Target, a DUF4440 domain-containing protein from Acidobacteriaceae: MHVKKHSLKEQVEALEEQWRVAQLAGDTGTMGKMLSDDYVGISMTGEVDTKAQQLRRVTDRRMVLTKIELSDMKVKLVGAVAIVTSQAQVEGTNDGISVQGTYRYTRIYRHLPTGQWRITSFEATREHHHRHDGQTADSQVPPVAPGEPQPATESK

Starting nanobody (VHH): QVQLVESGGGLVQAGGSLRLSCAASGLTLSEGGSGWFRQAPGKEREFVAAIFPFDLTAYADSVKGRFTISRDNSKNTQYLQMNSLKPEDTAVYYCAARRYRSGSAYGTFSYWGQGTQVTVSS

Predicted complex (target, then binder):
């Protein structure tokens, strides 16, 4: 097996996209082929799932994701393992409870001797959003601090 | 300027087959991702199938086992082979694609064809 390092990273990036689309589509056949039989992961709501439990959530429509947008994707190769991190904008429900939010994903892929990859683990950590109300630099003049005289004698 | 041109739609009897084609210009299908979506009257557009780099695929559960997506890189064309067609497959089918993966966002196909009608009579 003589695949160049950047080609391995490109393979894992494509697999992450395949997983994203499969998960949005409820494609448990594809998901089942991508998951390692010894998969253990942590769901977005904190449950520890095996492969069978992960697939069951989808087949039972207990977790339904309607949006997953990934950004800031990074892949680190460590021996036969790829560690993928990304930022995810997510919409959906788990057991009727919204999971909408921004998450930091970690997904672990193992490279098999056959040249195939399998997902061995996943975790998502909920992030706090930084809000951007306006965007011009001029509009970011902070309010005058309390106790400072204002140039225009205004309270705000 | 990106163009996606669908062909191969038409009227077919239930149980029949159709092959849809989508020829792309202005982008290389093998570098990003491409797929098919469909919209029946009065319904929201829904995902059908996608193909990604390294020939990875994904399918909607409703079409898995009946539909096969493929890509011919030499013609920069993707295909949807639709077998065992049912009246509920009746819809306008849209080719969708993205240019090379963006470093800032995954999740939307940026380019869409005009659609091709598939009608499955019972």
């Amino acid at each position: 097996m003589h695949v160049k390092k950047h080609s391995l990273k490109e393979q894992v990036e494509a697999l992450e996209e395949q997983w994203r689309v499969a998960q949005l589509a409820g494609d448990t056949g594809t998901m089942g082929k991508m998951l390692s039989d010894d998969y253990v992961g942590i769901s977005m709501t904190g449950e520890v799932d095996t492969k069978a439990q992960q697939l069951r959530r989808v087949t039972d429509r207990r977790m339904v994701l309607t949006k997953i947008e990934l950004s800031d994707m990074k892949v680190k190769l460590v021996g036969a393992v790829a560690i993928v991190t990304s930022q995810a904008q997510v919409e959906g429900t788990n057991d009727g409870i919204s999971v909408q939010g921004t998450y930091r994903y970690t997904r672990i892929y193992r490279h098999l001797p056959t040249g195939q990859w399998r997902i061995t683990s996943f975790e998502a950590t909920r992030e706090h959003h930084h809000r951007h109300d306006g965007q011009t630099a001029d509009s970011q003049v902070p309010p005058v601090a309390p106790g400072e005289p204002q140039p225009a004698t205004e309270s705000k | 300027q990106v163009q996606l041109v669908e062909s191969g739609g038409g009227l077919v009897q239930a149980g029949g087959s159709l092959r849809l084609s989508c020829a792309a210009s202005g982008l290389t299908l093998s570098e990003g991702g491409s797929g098919w979506f469909r919209q029946a009257p009065g319904k929201e557009r829904e995902f059908v199938a996608a193909i990604f780099p390294f020939d990875l695929t994904a399918y909607a559960d409703s079409v898995k086992g009946r539909f096969t997506i493929s890509r011919d890189n030499s013609k920069n064309t993707q295909y949807l082979q639709m077998n065992s067609l049912k009246p509920e497959d009746t819809a306008v089918y849209y080719c969708a694609a993205r240019r090379y993966r963006s470093g800032s966002a995954y999740g939307t196909f940026s380019y869409w064809g005009q659609g091709t009608q598939v009608t499955v009579s019972s």

The site centred on a helical target face running from E10 to A25, flanked by loop residues D27 and M73 and strand residue L70. The binder lay along the helix with CDR2 and framework F47, while CDR3 reached across to the strand. Numbering is sequential along each chain, not an antibody scheme. All structures and outcomes were computed, and none was checked by experiment. Each variant was built on and compared with the incumbent, the best design up to that point.

## Variant 1

F54E + R98Q was a much poorer predicted binder. In CDR2, F54 had covered target E10, Q11 and A14; glutamate instead hydrogen-bonded to target H6 in a shifted pose. In CDR3, the salt bridge from R98 to target E17 became a neutral hydrogen bond. Lost aromatic packing and lost charge pairing may both have contributed.

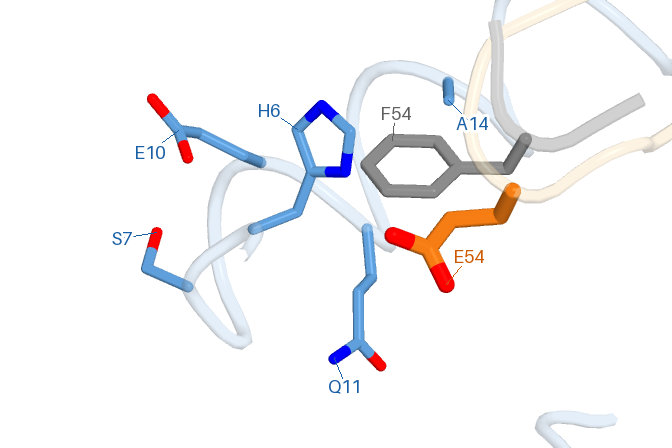
F54E near target H6, E10, Q11 and A14, with the old side chain gray, the new one orange and target residues blue. In every panel, a dashed line is a polar contact in that particular model; a bond that most other predictions lack is treated as absent in the text.

## Variant 2

F52L + R98N + Y106F scored below the incumbent. Leucine at CDR2 position 52 kept target E17 and Q18 but no longer reached V21, and N98 found no stable partner. CDR3 Y106 had rested against target E17, L70 and M73, with a backbone hydrogen bond to L70. As the binder shifted, phenylalanine only grazed target R20.

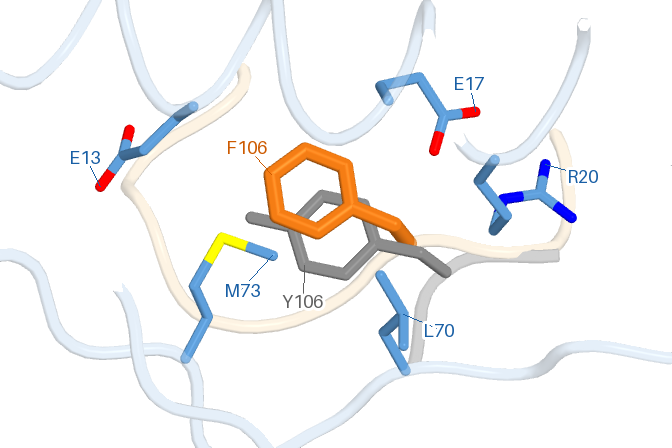
Y106F beside target E17, R20, L70 and M73.

## Variant 3

With F54V + L56P + Y59F, predicted affinity decreased sharply. No reliable pose emerged. F54 and L56 had together covered the target helix from E10 to Q18. Valine offers less surface and proline restricts the backbone, so CDR2 may have lost its fit.

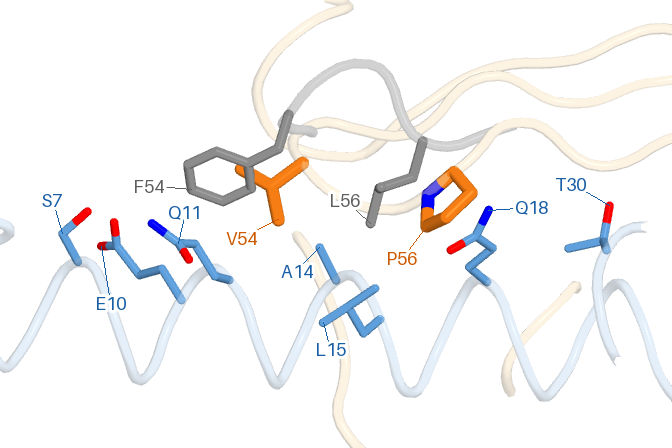
F54V and L56P laid onto the earlier pose, near target Q11, A14, L15 and Q18.

## Variant 4

P53R + A105T was a better predicted binder and became the incumbent. In CDR2, proline had touched target A14, whereas arginine lay against target E10 and formed a salt bridge with it. In CDR3, A105 had only brushed target L70 and S71, while threonine packed against E69. Charge pairing with the acidic end of the helix is a plausible cause, though the edits were not separated.

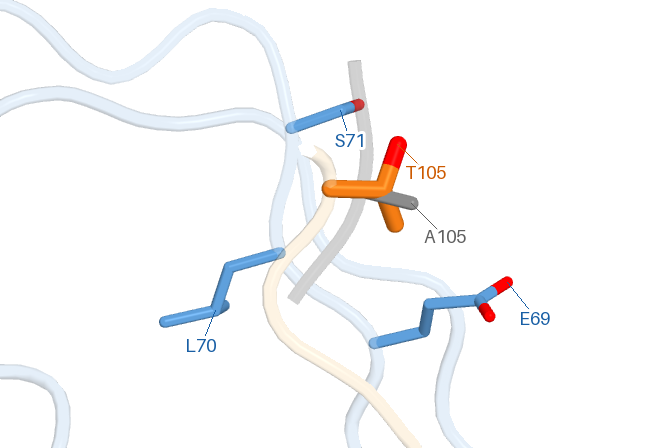
A105T beside target E69, L70 and S71.

## Variant 5

L56T + Y59R was predicted to be very damaging. Threonine hydrogen-bonded to target Q18 but gave up leucine's contacts with A14 and L15, suggesting that a polar bond was a poor exchange for nonpolar cover. R59 kept the backbone hydrogen bond to target D27, while framework K64 lost its salt bridge to that residue.

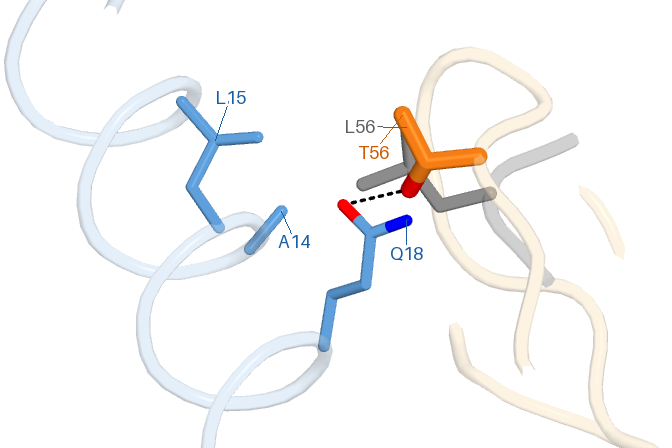
L56T beside target A14, L15 and Q18.

## Variant 6

Y59H alone increased predicted affinity and was carried forward. This CDR2 position bonded to target D27 through its backbone both before and after, so its own contacts did not explain the gain. Elsewhere, CDR3 Y100 gained a hydrogen bond to target E17. The K64 salt bridge disappeared here too, so its loss alone probably did not account for variant 5.

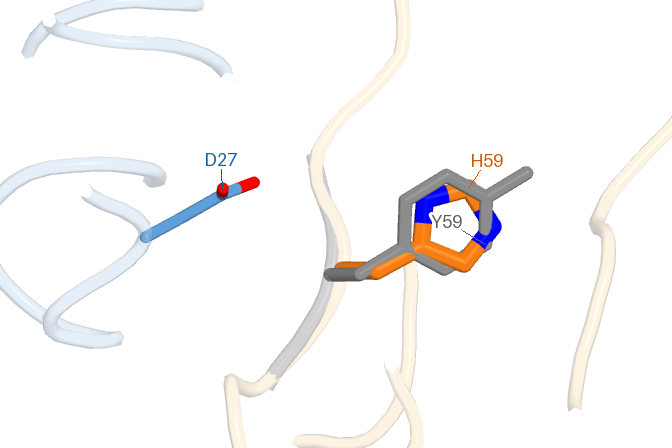
Y59H near target D27, with the old binder laid onto the new pose.

## Variant 7

A50L + F52D scored far below the incumbent and could not be placed with confidence. In CDR2, A50 had just reached target V21, and F52 had spanned E17, Q18 and V21. Aspartate would replace that ring with a negative charge near E17, and leucine may have crowded the neighbouring space.

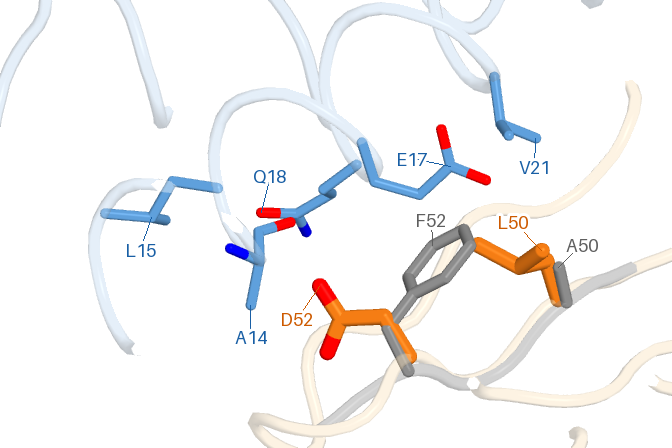
F52D and A50L laid onto the earlier pose, near target E17, Q18 and V21.

## Variant 8

R53F + F54L was expected to hurt considerably. F53 touched target H6 and A14 but could not pair with E10, and L54 met H6 and Q11 while leaving E10 and A14. Binder R98 regained its salt bridge to target E17 as Y100 let go. Added hydrophobicity at 53 apparently could not replace a charge there and a ring at 54.

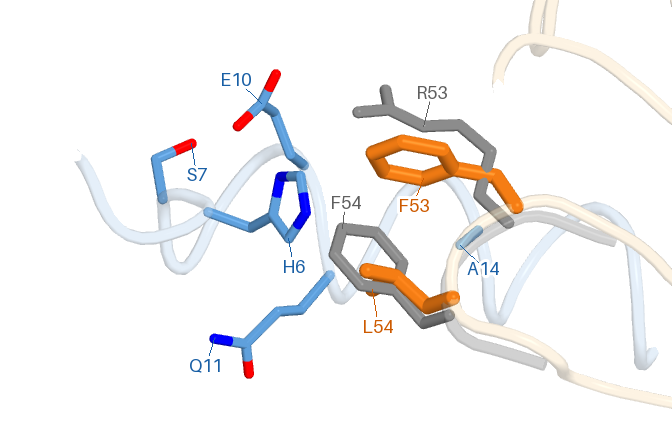
F54L and R53F near target H6, E10, Q11 and A14.

## Variant 9

Predicted affinity decreased steeply for F52I + L56V + T105D, which had no dependable pose. The two CDR2 edits put smaller, beta-branched side chains where F52 and L56 had covered target A14 through V21. T105 had made only glancing contacts, but aspartate there might have been repelled by target E69.

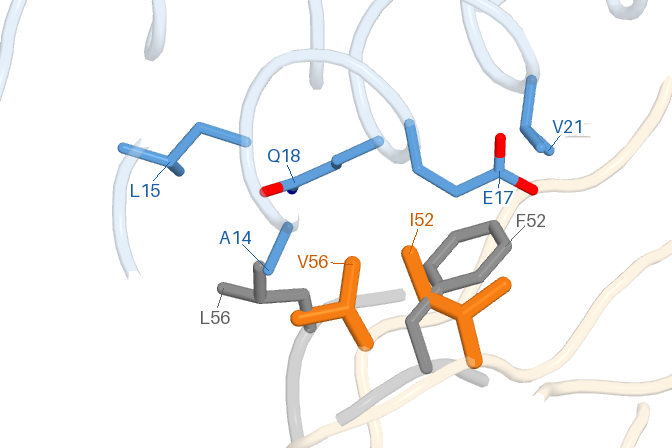
F52I and L56V near target A14, L15, E17, Q18 and V21.

## Variant 10

R53P + H59Y + Y100S was a far poorer predicted binder. Proline returned to target A14, forfeiting the E10 salt bridge, and serine lost Y100's hold on target E17. Y59 kept the backbone bond to target D27. The pose moved, and binder G107 lost a backbone hydrogen bond to target R20. Salt bridges gained from binder K64 to target D27 and binder R101 to target E13 did not compensate.

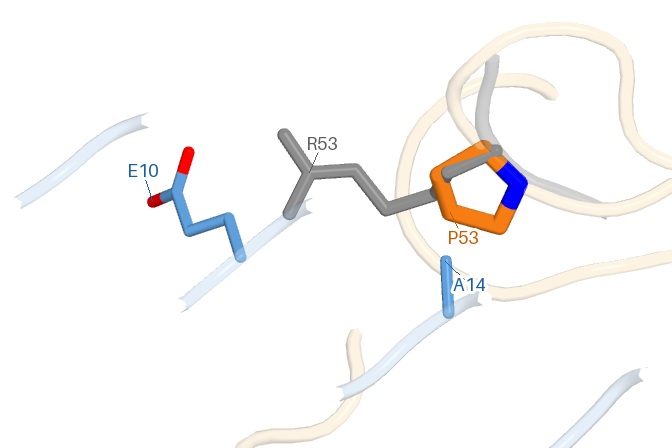
R53P beside target E10 and A14.

## Variant 11

L56M + G107D was predicted to be severely damaging, and its placement was uncertain. Methionine is nonpolar but may not reproduce leucine's fit against target A14, L15 and Q18. CDR3 G107 had bonded to target R20 through its backbone, a close approach that may leave little room for a side chain, even one of opposite charge.

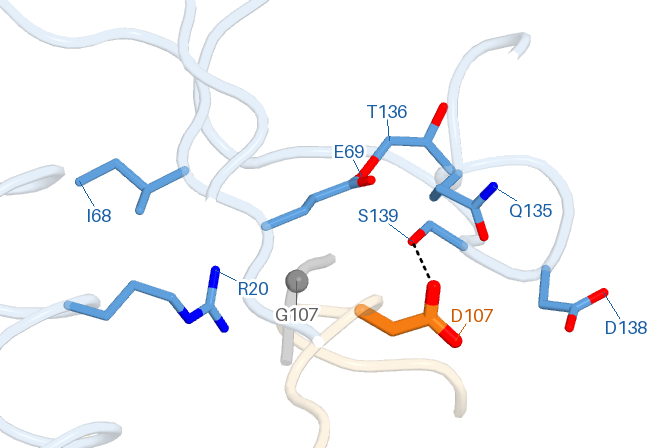
G107D near target R20, I68 and E69.

## Variant 12

F52Y + Y106R scored well below the incumbent, with no trustworthy pose. Tyrosine added a hydroxyl to a ring that had fitted against target E17, Q18 and V21. Arginine removed the aromatic cover of target L70 and M73 and could have brought like charge near target R20. Either might have been responsible.

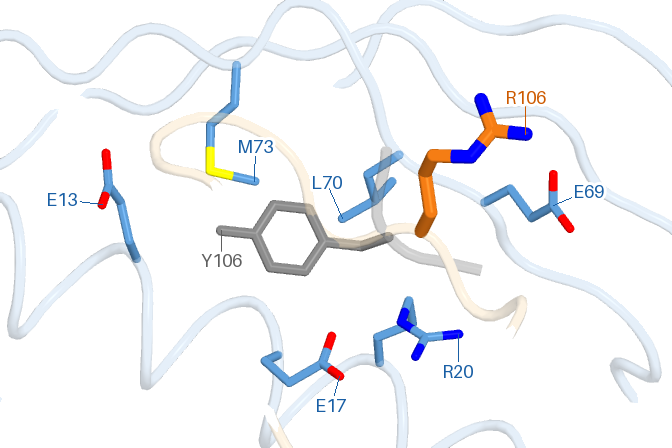
Y106R near target E17, R20, L70 and M73.

## Variant 13

A58S + Y100V was expected to hurt badly. In CDR2, serine traded alanine's contact with target A22 for a hydrogen bond to D27, while V100 lost tyrosine's packing and hydrogen bond with target E17. Binder K64 and R98 recovered their salt bridges, so additional polar contacts again failed to offset lost packing.

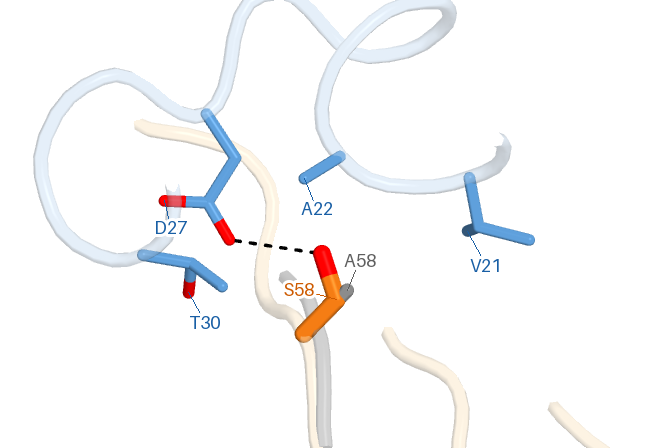
A58S near target V21, A22 and D27.

## Variant 14

H59Y + T108P + S110P was predicted to be advantageous and replaced the incumbent. In CDR3, T108 had skimmed target G147, whereas proline settled against E69 in a shifted pose. Position 110 had no lasting target contact before or after. Y59 kept its backbone bond to target D27, and the K64 salt bridge returned. The prolines may have stiffened CDR3 in a useful shape, but neither was tested alone.

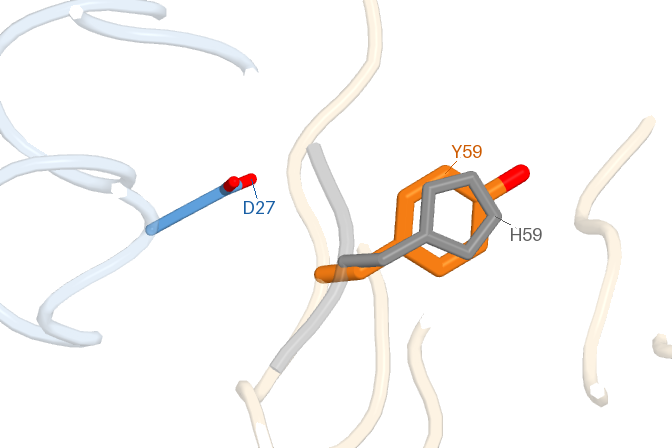
H59Y beside target D27.

## Variant 15

For L56V + Y106D, predicted affinity decreased greatly, and no convincing pose remained. Valine shortened the side chain facing target A14, L15 and Q18. Aspartate removed the ring from target L70 and M73 and would sit near acidic E17. Both edits plausibly weakened the packing.

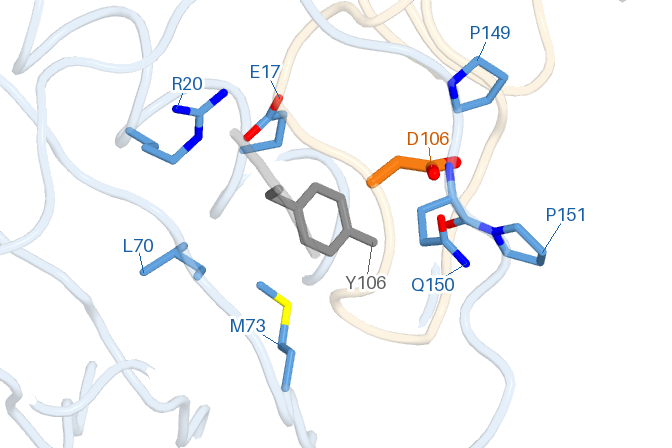
Y106D laid onto the earlier pose, near target E17, R20, L70 and M73.

## The resulting design

Variant 14 was the best overall: QVQLVESGGGLVQAGGSLRLSCAASGLTLSEGGSGWFRQAPGKEREFVAAIFRFDLTAYADSVKGRFTISRDNSKNTQYLQMNSLKPEDTAVYYCAARRYRSGSTYGPFPYWGQGTQVTVSS

It carried P53R + A105T + T108P + S110P, with position 59 back at tyrosine. It was a far better predicted binder than the starting nanobody, with a confidently modelled interface.

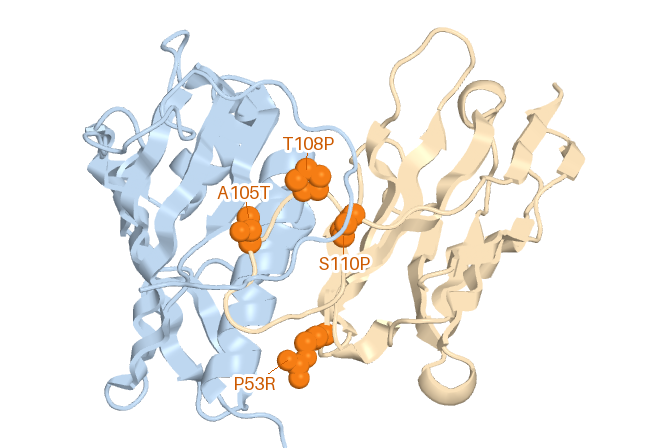
The whole final complex, target pale blue and binder pale orange, with side chains that differ from the start as orange spheres.

## What the target wants

The predictions favored broad nonpolar cover of the target helix: binder F54 over E10, Q11 and A14, L56 over A14, L15 and Q18, and F52 over E17, Q18 and V21. Binder F47 and a small A58 continued that cover across target V21, A22 and A25. At the helix's acidic end, the better designs placed arginine at 53 against target E10.

On the strand side, they favored binder Y106 against target L70 and M73, glycine at 107 with its backbone bonded to target R20, and a proline-containing CDR3 with P108 against target E69. Position 59 held target D27 through its backbone, and either histidine or tyrosine could serve, depending on context.

The predictions argued against shrinking, reshaping or adding polarity to binder positions 52, 54, 56 and 106. Every variant that altered one scored lower, even with conservative substitutions, although each carried other edits too. They also disfavored placing acidic side chains near the target's glutamates and giving up packing for an extra hydrogen bond or salt bridge.